# Side-chain replacements in a minibinder for a molybdopterin-binding domain protein

The target is a molybdopterin-binding domain protein from Natronomonas.

Target sequence: MSDQFDTLDRSHVAGDAGGDLRALAERHGLDTLDRETACSSGEPIEGRWRGVPLSALLDAADPEATHLVVEAADGFRVCVPVADALFGILAVERLDAPDEGLPRLVVPSVDGPRMAKHVRRLDTERLPPGTEPETLERLAPDSE

Starting binder sequence: SEELEEELEEALEEFREAVENGEYEKISEEDFKEAIEIIDKQLDELEEADPDDKEIKNYKEKFEKLKKRLGNNKRSIRDLLFFLRAIIDYLNR

The predicted pose of the binder on its target:
Amino acid sequence: MSDQFDTLDRSHVAGDAGGDLRALAERHGLDTLDRETACSSGEPIEGRWRGVPLSALLDAADPEATHLVVEAADGFRVCVPVADALFGILAVERLDAPDEGLPRLVVPSVDGPRMAKHVRRLDTERLPPGTEPETLERLAPDSE
Amino acid sequence: SEELEEELEEALEEFREAVENGEYEKISEEDFKEAIEIIDKQLDELEEADPDDKEIKNYKEKFEKLKKRLGNNKRSIRDLLFFLRAIIDYLNR
């Protein structure tokens, strides 16, 4: 219940794209990201999150990075192309419902099972052509 | 085309140098729009070559969203740099 209100104060994310989330939020602000399910006038929003823009986190990282590697506290790890990550946030708050998985990776093109929970580490990587991103992932069995 | 790939690489180097040296003012508004145009042309060529490629369609959709938020700031220049890199890496796979 209180995890959403405490996340900025408790969140230091390791890695070359990480940092003290409170300091980053104060410096860059927080973005709101709405995920919608089906679209017609008045349809419900799947979820609404607020967090540190991943593009701001990537500003301090390697400008030649091709991927962002996101690691959860339980060792779950997903590899997201930077082009996708630019539209996402490291959510520190969910506005429409409680979220026990904060800080959470929320990226429009990343399916729910891959939205890493309790993120503890963010790294950039340069994957040469022909390198499979899956080599950097550690997904839970049957997570699809 | 080979010509567009060279233009992409030149834009990448220009943007990378500006970011690396902290000299964001060296990227004029015209340079910025030219980079956008080069990316658009390259994505159009890739889509024409393989109209069913979902990855290219996703890149085009993402680029249209990116263009709507581009402005006169360091974040926008860095966003374009990352996107230029992503396209060039796709071309080299």
């Amino acid at each position: 219940m209180s995890d959403q209100f405490d996340t900025l104060d408790r969140s230091h994310v390791a890695g070359d794209a990480g940092g003290d989330l409170r300091a980053l939020a104060e410096r860059h602000g927080l973005d709101t990201l709405d995920r919608e399910t089906a679209c017609s006038s008045g349809e419900p929003i799947e979820g609404r999150w607020r967090g540190v823009p991943l593009s701001a986190l990537l500003d301090a990282a390697d400008p030649e990075a091709t991927h962002l590697v996101v690691e959860a506290a339980d060792g779950f790890r997903v590899c997201v192309p930077v082009a996708d990550a630019l539209f996402g946030i490291l959510a520190v708050e969910r506005l429409d419902a409680p979220d026990e998985g904060l800080p959470r990776l929320v990226v429009p093109s990343v399916d729910g099972p891959r939205m890493a929970k309790h993120v503890r580490r963010l790294d950039t990587e340069r994957l040469p052509p022909g390198t499979e991103p899956e080599t950097l992932e550690r997904l839970a069995p049957d997570s699809e | 085309s080979e010509e567009l790939e060279e233009e992409l690489e030149e834009a990448l180097e220009e943007f990378r140098e500006a970011v690396e040296n902290g000299e964001y003012e060296k990227i004029s508004e015209e340079d910025f729009k030219e980079a956008i145009e080069i990316i658009d042309k390259q994505l159009d060529e890739l889509e024409e070559a393989d109209p069913d490629d979902k990855e290219i369609k996703n890149y085009k959709e993402k680029f249209e969203k990116l263009k709507k938020r581009l402005g006169n700031n360091k974040r926008s220049i860095r966003d374009l740099l990352f996107f230029l890199r992503a396209i060039i890496d796709y071309l080299n796979r």

Every structure here, like every gain, loss or neutral effect, is a computational estimate rather than a measurement.

## Design 1: R75F

Arg75, on binder helix 4, forms a salt bridge with target Asp31, rests against target Pro53 and hydrogen-bonds to target Ser55. Its replacement by phenylalanine is disfavored by the calculation. No reliable bound arrangement emerges, probably because the ring can supply neither the charge nor the hydrogen bond.

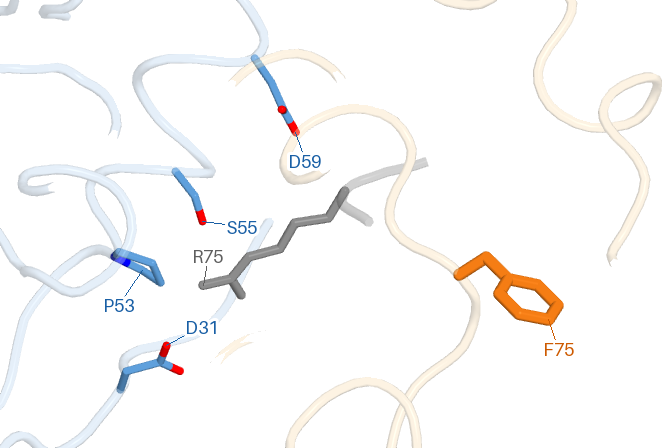
R75F overlaid on the earlier pose, with the old side chain gray, the new one orange, and target Asp31, Pro53, Ser55 and Asp59 blue. Here and below, any dashes link polar atoms that lie close in one sampled model; the text goes by what most predictions agree on, which may be fewer bonds.

## Design 2: R69H

On binder helix 3, Arg69 hydrogen-bonds to the backbone of target Leu86. Histidine here is predicted to diminish binding. The binder's placement becomes uncertain; histidine may be too short to reach that backbone.

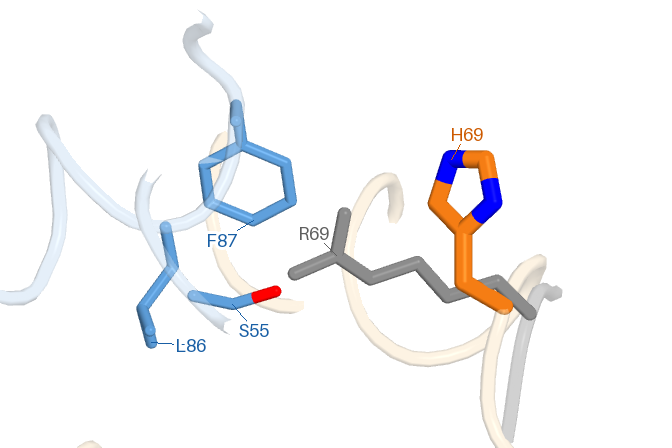
R69H overlaid on the earlier pose, with target Ser55, Leu86 and Phe87.

## Design 3: K65Q

Glutamine replaces Lys65, a helix 3 residue lying against target Phe87. The design is inferior by the score, and its contacts cannot be assigned with confidence. Lysine's long hydrocarbon stem and positive tip plausibly suit an aromatic neighbor better than an amide does.

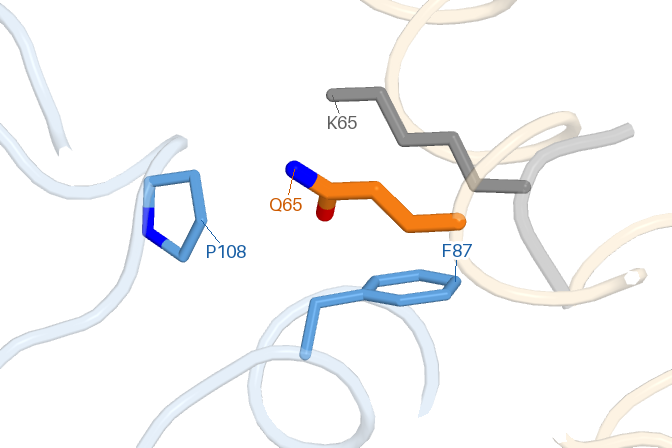
K65Q with target Phe87 and Pro108.

## Design 4: R78Y

Arg78 of helix 4 engages target Asp59 through packing, a salt bridge and a hydrogen bond to its backbone. The calculation disfavors tyrosine at this position. The complex is poorly defined, perhaps because a neutral ring cannot pair with the carboxylate as arginine does.

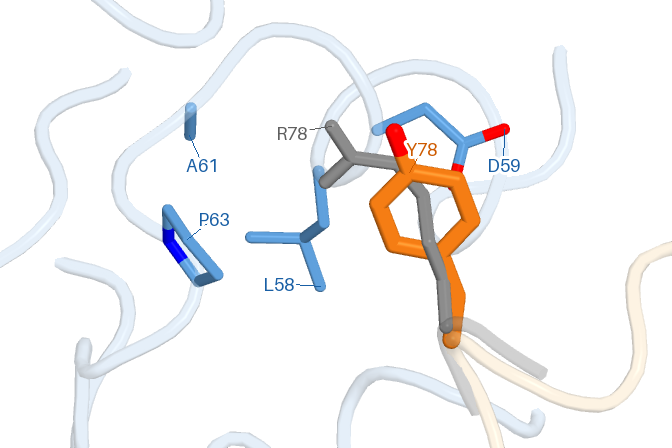
R78Y overlaid on the earlier pose, with target Leu58, Asp59, Ala61 and Pro63.

## Design 5: R85M

Binder Arg85, further along helix 4, leans on target Glu64. Replacement with methionine is expected to diminish binding, and it yields no dependable pose. Methionine keeps a long, flexible chain, so the missing positive charge beside the glutamate is a likely cause.

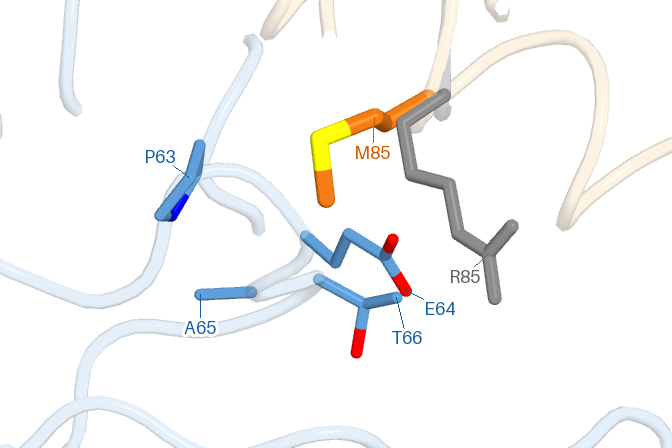
R85M overlaid on the earlier pose, with target Pro63, Glu64, Ala65 and Thr66.

## Design 6: R69T

Threonine takes the place of binder Arg69, the hydrogen-bond donor to the backbone of target Leu86. By the score, the result is inferior. The binding mode is unresolved, but threonine and histidine together suggest that this position needs arginine's reach.

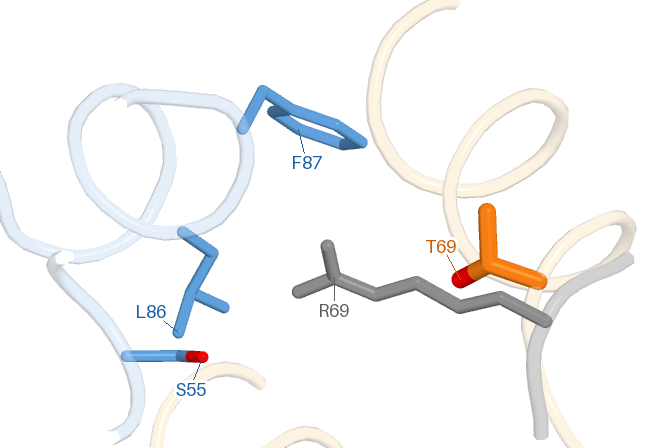
R69T with target Ser55, Leu86 and Phe87.

## Design 7: L66F

Leu66 of helix 3 touches target Phe87 and is changed to phenylalanine. The calculation disfavors the replacement and finds no convincing placement for the binder. Although two aromatic rings can pack well, the larger, stiffer side chain may not fit the space that leucine fills.

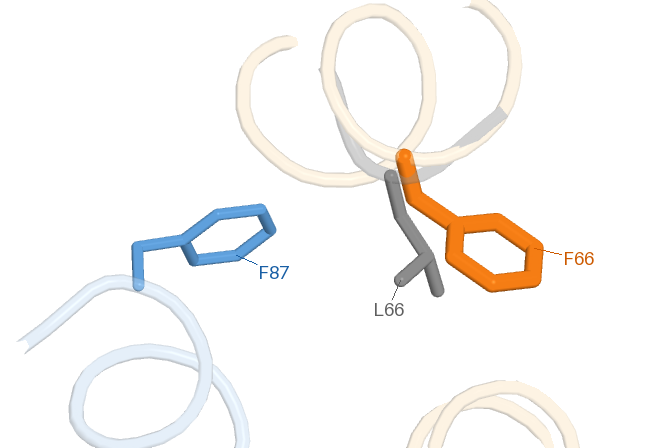
L66F overlaid on the earlier pose, with target Phe87.

## Design 8: D79N

Asp79 of helix 4 only grazes target Ser55 and Leu86. Asparagine, similar in shape but uncharged, is predicted to diminish binding and leaves the pose in doubt. Such slight contacts do not explain the loss.

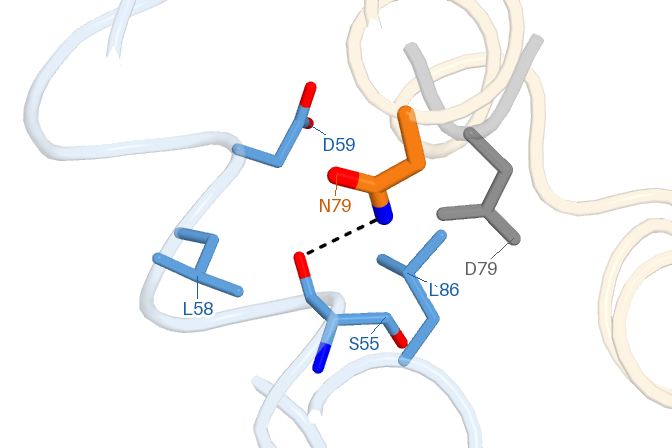
D79N with target Ser55, Leu58, Asp59 and Leu86.

## Design 9: Y59L

Leucine replaces Tyr59, a helix 3 residue in marginal contact with target Ala83. This design is inferior by the score, so the starting sequence remains the best design so far. No trustworthy complex is obtained, and the one faint contact offers little explanation.

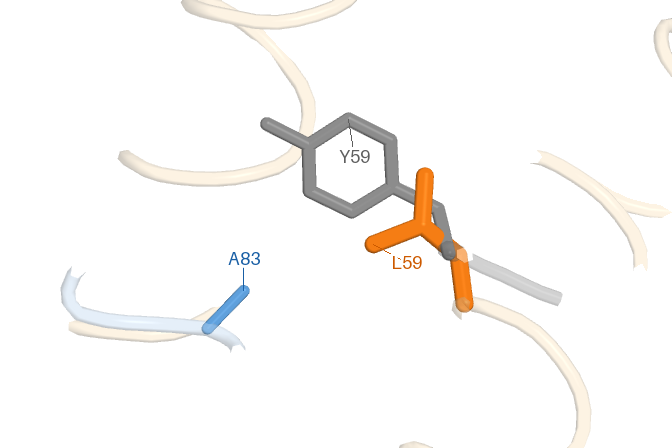
Y59L with target Ala83.

## Design 10: K62N

Lys62 of helix 3 forms a salt bridge with target Asp84 and lies against target Phe87. Replacement with asparagine is favored by the calculation, and K62N is carried forward.

Binder Asn62 keeps the Phe87 contact and hydrogen-bonds to both Asp84 and the backbone of target Ala83. Elsewhere, binder Asn58 gains a hydrogen bond to target Asp84 and binder Arg69 settles against target Phe87, while binder Arg78 loses its bond to the backbone of target Asp59. A compact amide seems to let helix 3 fit this patch more closely, which could outweigh an exposed salt bridge.

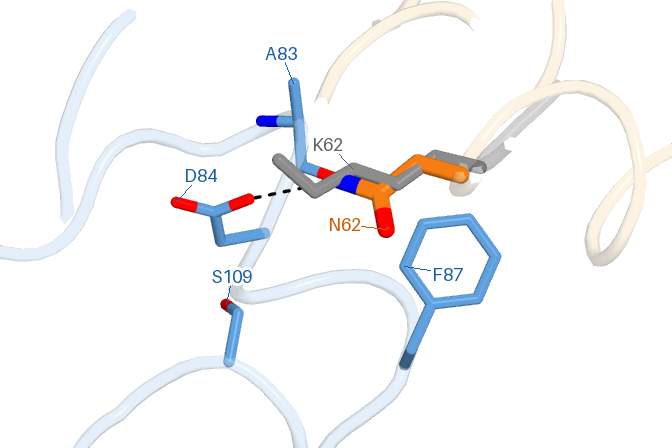
K62N with target Ala83, Asp84, Phe87 and Ser109.

## Design 11: A86I

Binder Ala86, on helix 4, makes no persistent contact with the target. With isoleucine here, the design scores as inferior to the best design so far, and its bound geometry is uncertain. No lost contact at this position accounts for that, though a branched side chain might crowd the interface.

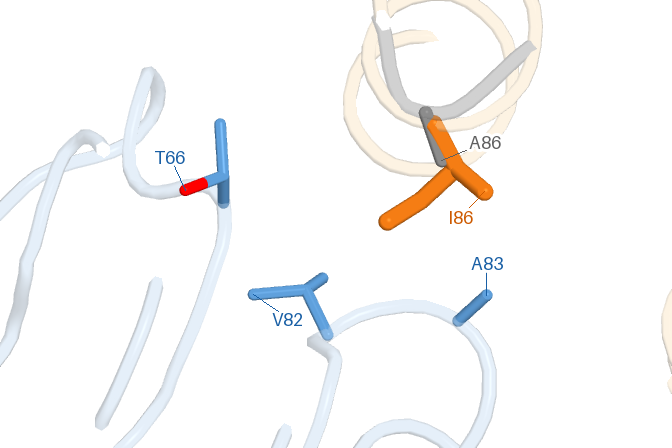
A86I overlaid on the earlier pose, with target Thr66, Val82 and Ala83.

## Design 12: R85D

In the best design so far, binder Arg85 both touches target Glu64 and forms a salt bridge with it. Aspartate is predicted to diminish binding sharply, with no reliable pose. As with methionine, the positive charge is gone, and repulsion from the glutamate probably adds to the cost.

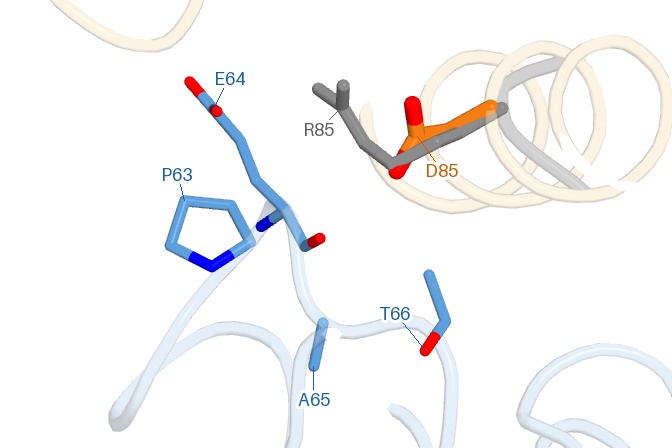
R85D overlaid on the earlier pose, with target Pro63, Glu64, Ala65 and Thr66.

## Design 13: R75W

Tryptophan replaces binder Arg75, which still contacts target Asp31, Pro53 and Ser55. The calculation disfavors it and cannot place the binder with confidence. Like phenylalanine, tryptophan offers aromatic surface that apparently cannot make up for arginine's charged tip.

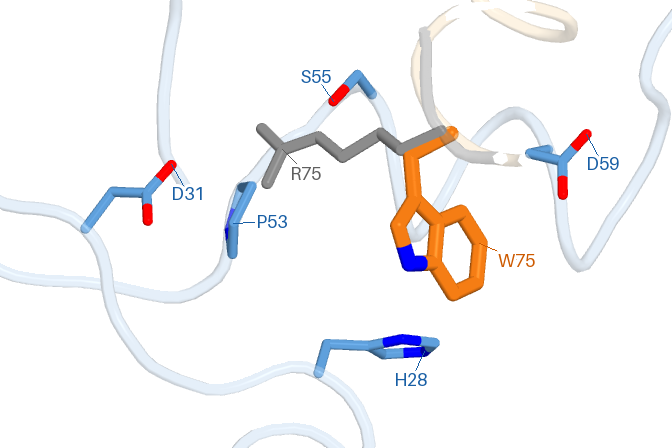
R75W overlaid on the earlier pose, with target His28, Asp31, Pro53, Ser55 and Asp59.

## Design 14: R75N

The same arginine, paired with target Asp31 and touching target Pro53 and Ser55, now becomes asparagine. The design is inferior by the score. Binder Asn75 holds no lasting target contact, and binder Arg93 loses its packing against target Pro129. Polarity alone seems insufficient: all three replacements point to a need for length combined with positive charge.

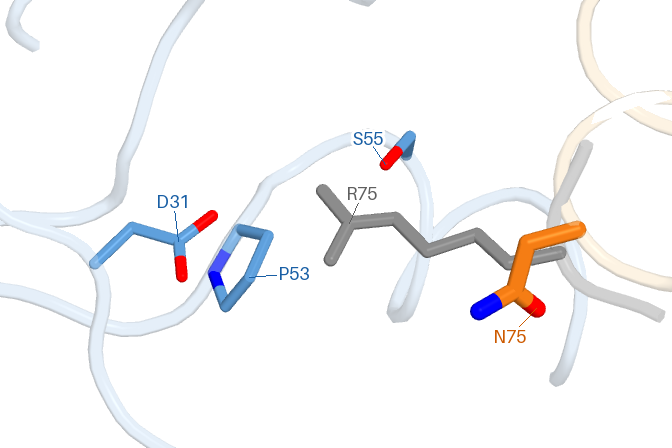
R75N with target Asp31, Pro53 and Ser55.

## Design 15: N62E

Binder Asn62 hydrogen-bonds to target Asp84 and the backbone of target Ala83, and touches target Phe87. Glutamate is strongly disfavored by the calculation. Its contacts are unresolved, but it probably repels Asp84, and unlike lysine or asparagine, its charged side chain cannot donate a hydrogen bond.

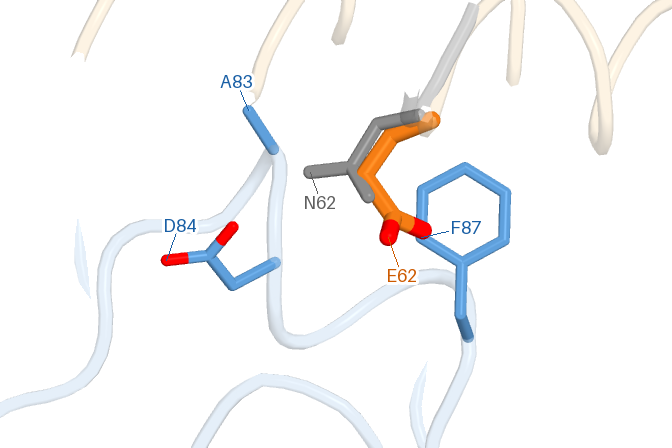
N62E with target Ala83, Asp84 and Phe87.

## Design 16: R16L

Arg16, on binder helix 1, forms a salt bridge with target Glu64. Leucine is predicted to boost binding greatly, and R16L joins K62N in the best design so far.

Binder Leu16 nestles against target Pro63 and Glu64, and binder Val19 now meets Pro63 too. Binder Arg75 gains packing against target Ser55 and a salt bridge with target Asp59, while binder Arg78 loses its bridge to that aspartate. Target Ala83 loses its contact with binder Tyr59 and its backbone hydrogen bond with binder Asn62. The likely gain is nonpolar cover for the proline, worth more here than a surface ion pair that competes with water.

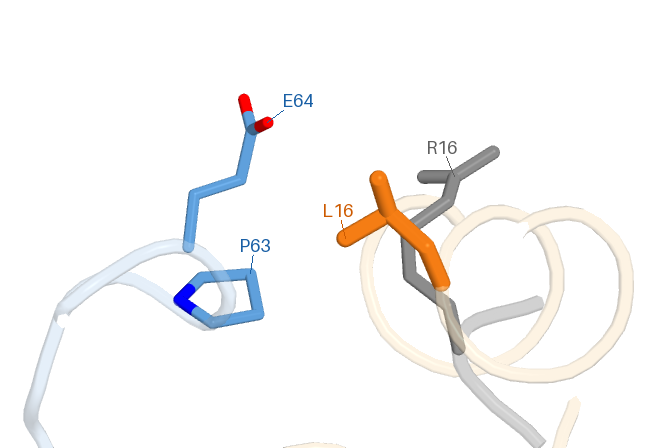
R16L with target Pro63 and Glu64.

## Design 17: E34K

Glu34, on binder helix 2, has no sustained contact with the target. Reversing its charge with lysine is essentially neutral by the score, and the replacement is not kept. Lys34 also finds no steady partner, which suggests that the position lies outside the interface.

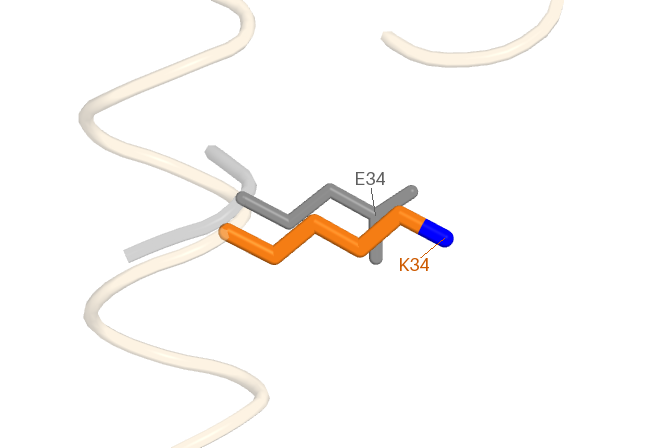
E34K, with no target residue near enough to be drawn.

## The final design and what the target wants

The best design overall combines K62N and R16L and is far superior to the start by the score, with a confidently predicted interface.

Final binder sequence: SEELEEELEEALEEFLEAVENGEYEKISEEDFKEAIEIIDKQLDELEEADPDDKEIKNYKENFEKLKKRLGNNKRSIRDLLFFLRAIIDYLNR

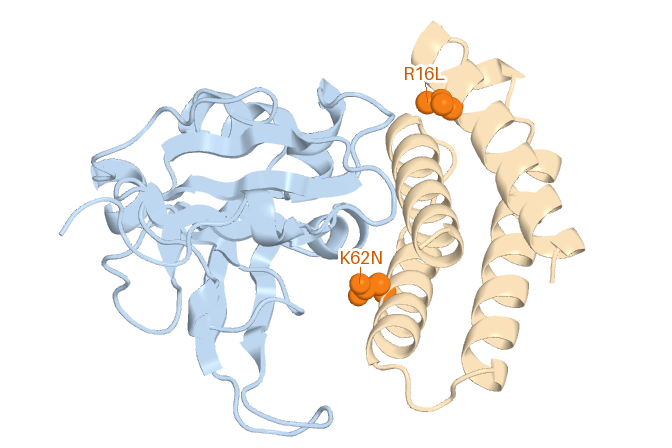
The whole final complex, with the target pale blue, the binder pale orange and the side chains changed by R16L and K62N as orange spheres.

The predictions favor nonpolar side chains around target Pro63, supplied by binder Leu16, Val19, Leu81 and Phe82. Phe82 also reaches target Leu58, Val82 and Leu86. Of these binder positions, only 16 is tested by replacement, so the others' roles rest on modelled contacts.

On helix 3, they favor a small neutral amide at position 62, which joins binder Asn58 in hydrogen-bonding to target Asp84. Binder Asn62, Lys65, Leu66 and Arg69 gather around target Phe87, and the long Arg69 also reaches the backbone of target Leu86.

On helix 4, they favor arginine at positions 75, 78 and 85. In the final model, binder Arg75 pairs with target Asp59 and hydrogen-bonds to target His28. Binder Arg78 bonds to the target backbone at Leu58, Asp59 and Ala61, and binder Arg85 pairs with target Glu64.

The predictions argue most strongly against acidic residues at binder positions 62 and 85, which face target carboxylates. They also disfavor aromatic rings at 66, 75 and 78, shorter neutral side chains at 65, 69, 75 and 85, and isoleucine at 86. Binder Tyr59 and Asp79 fare better than the replacements tried, although their contacts do not show why.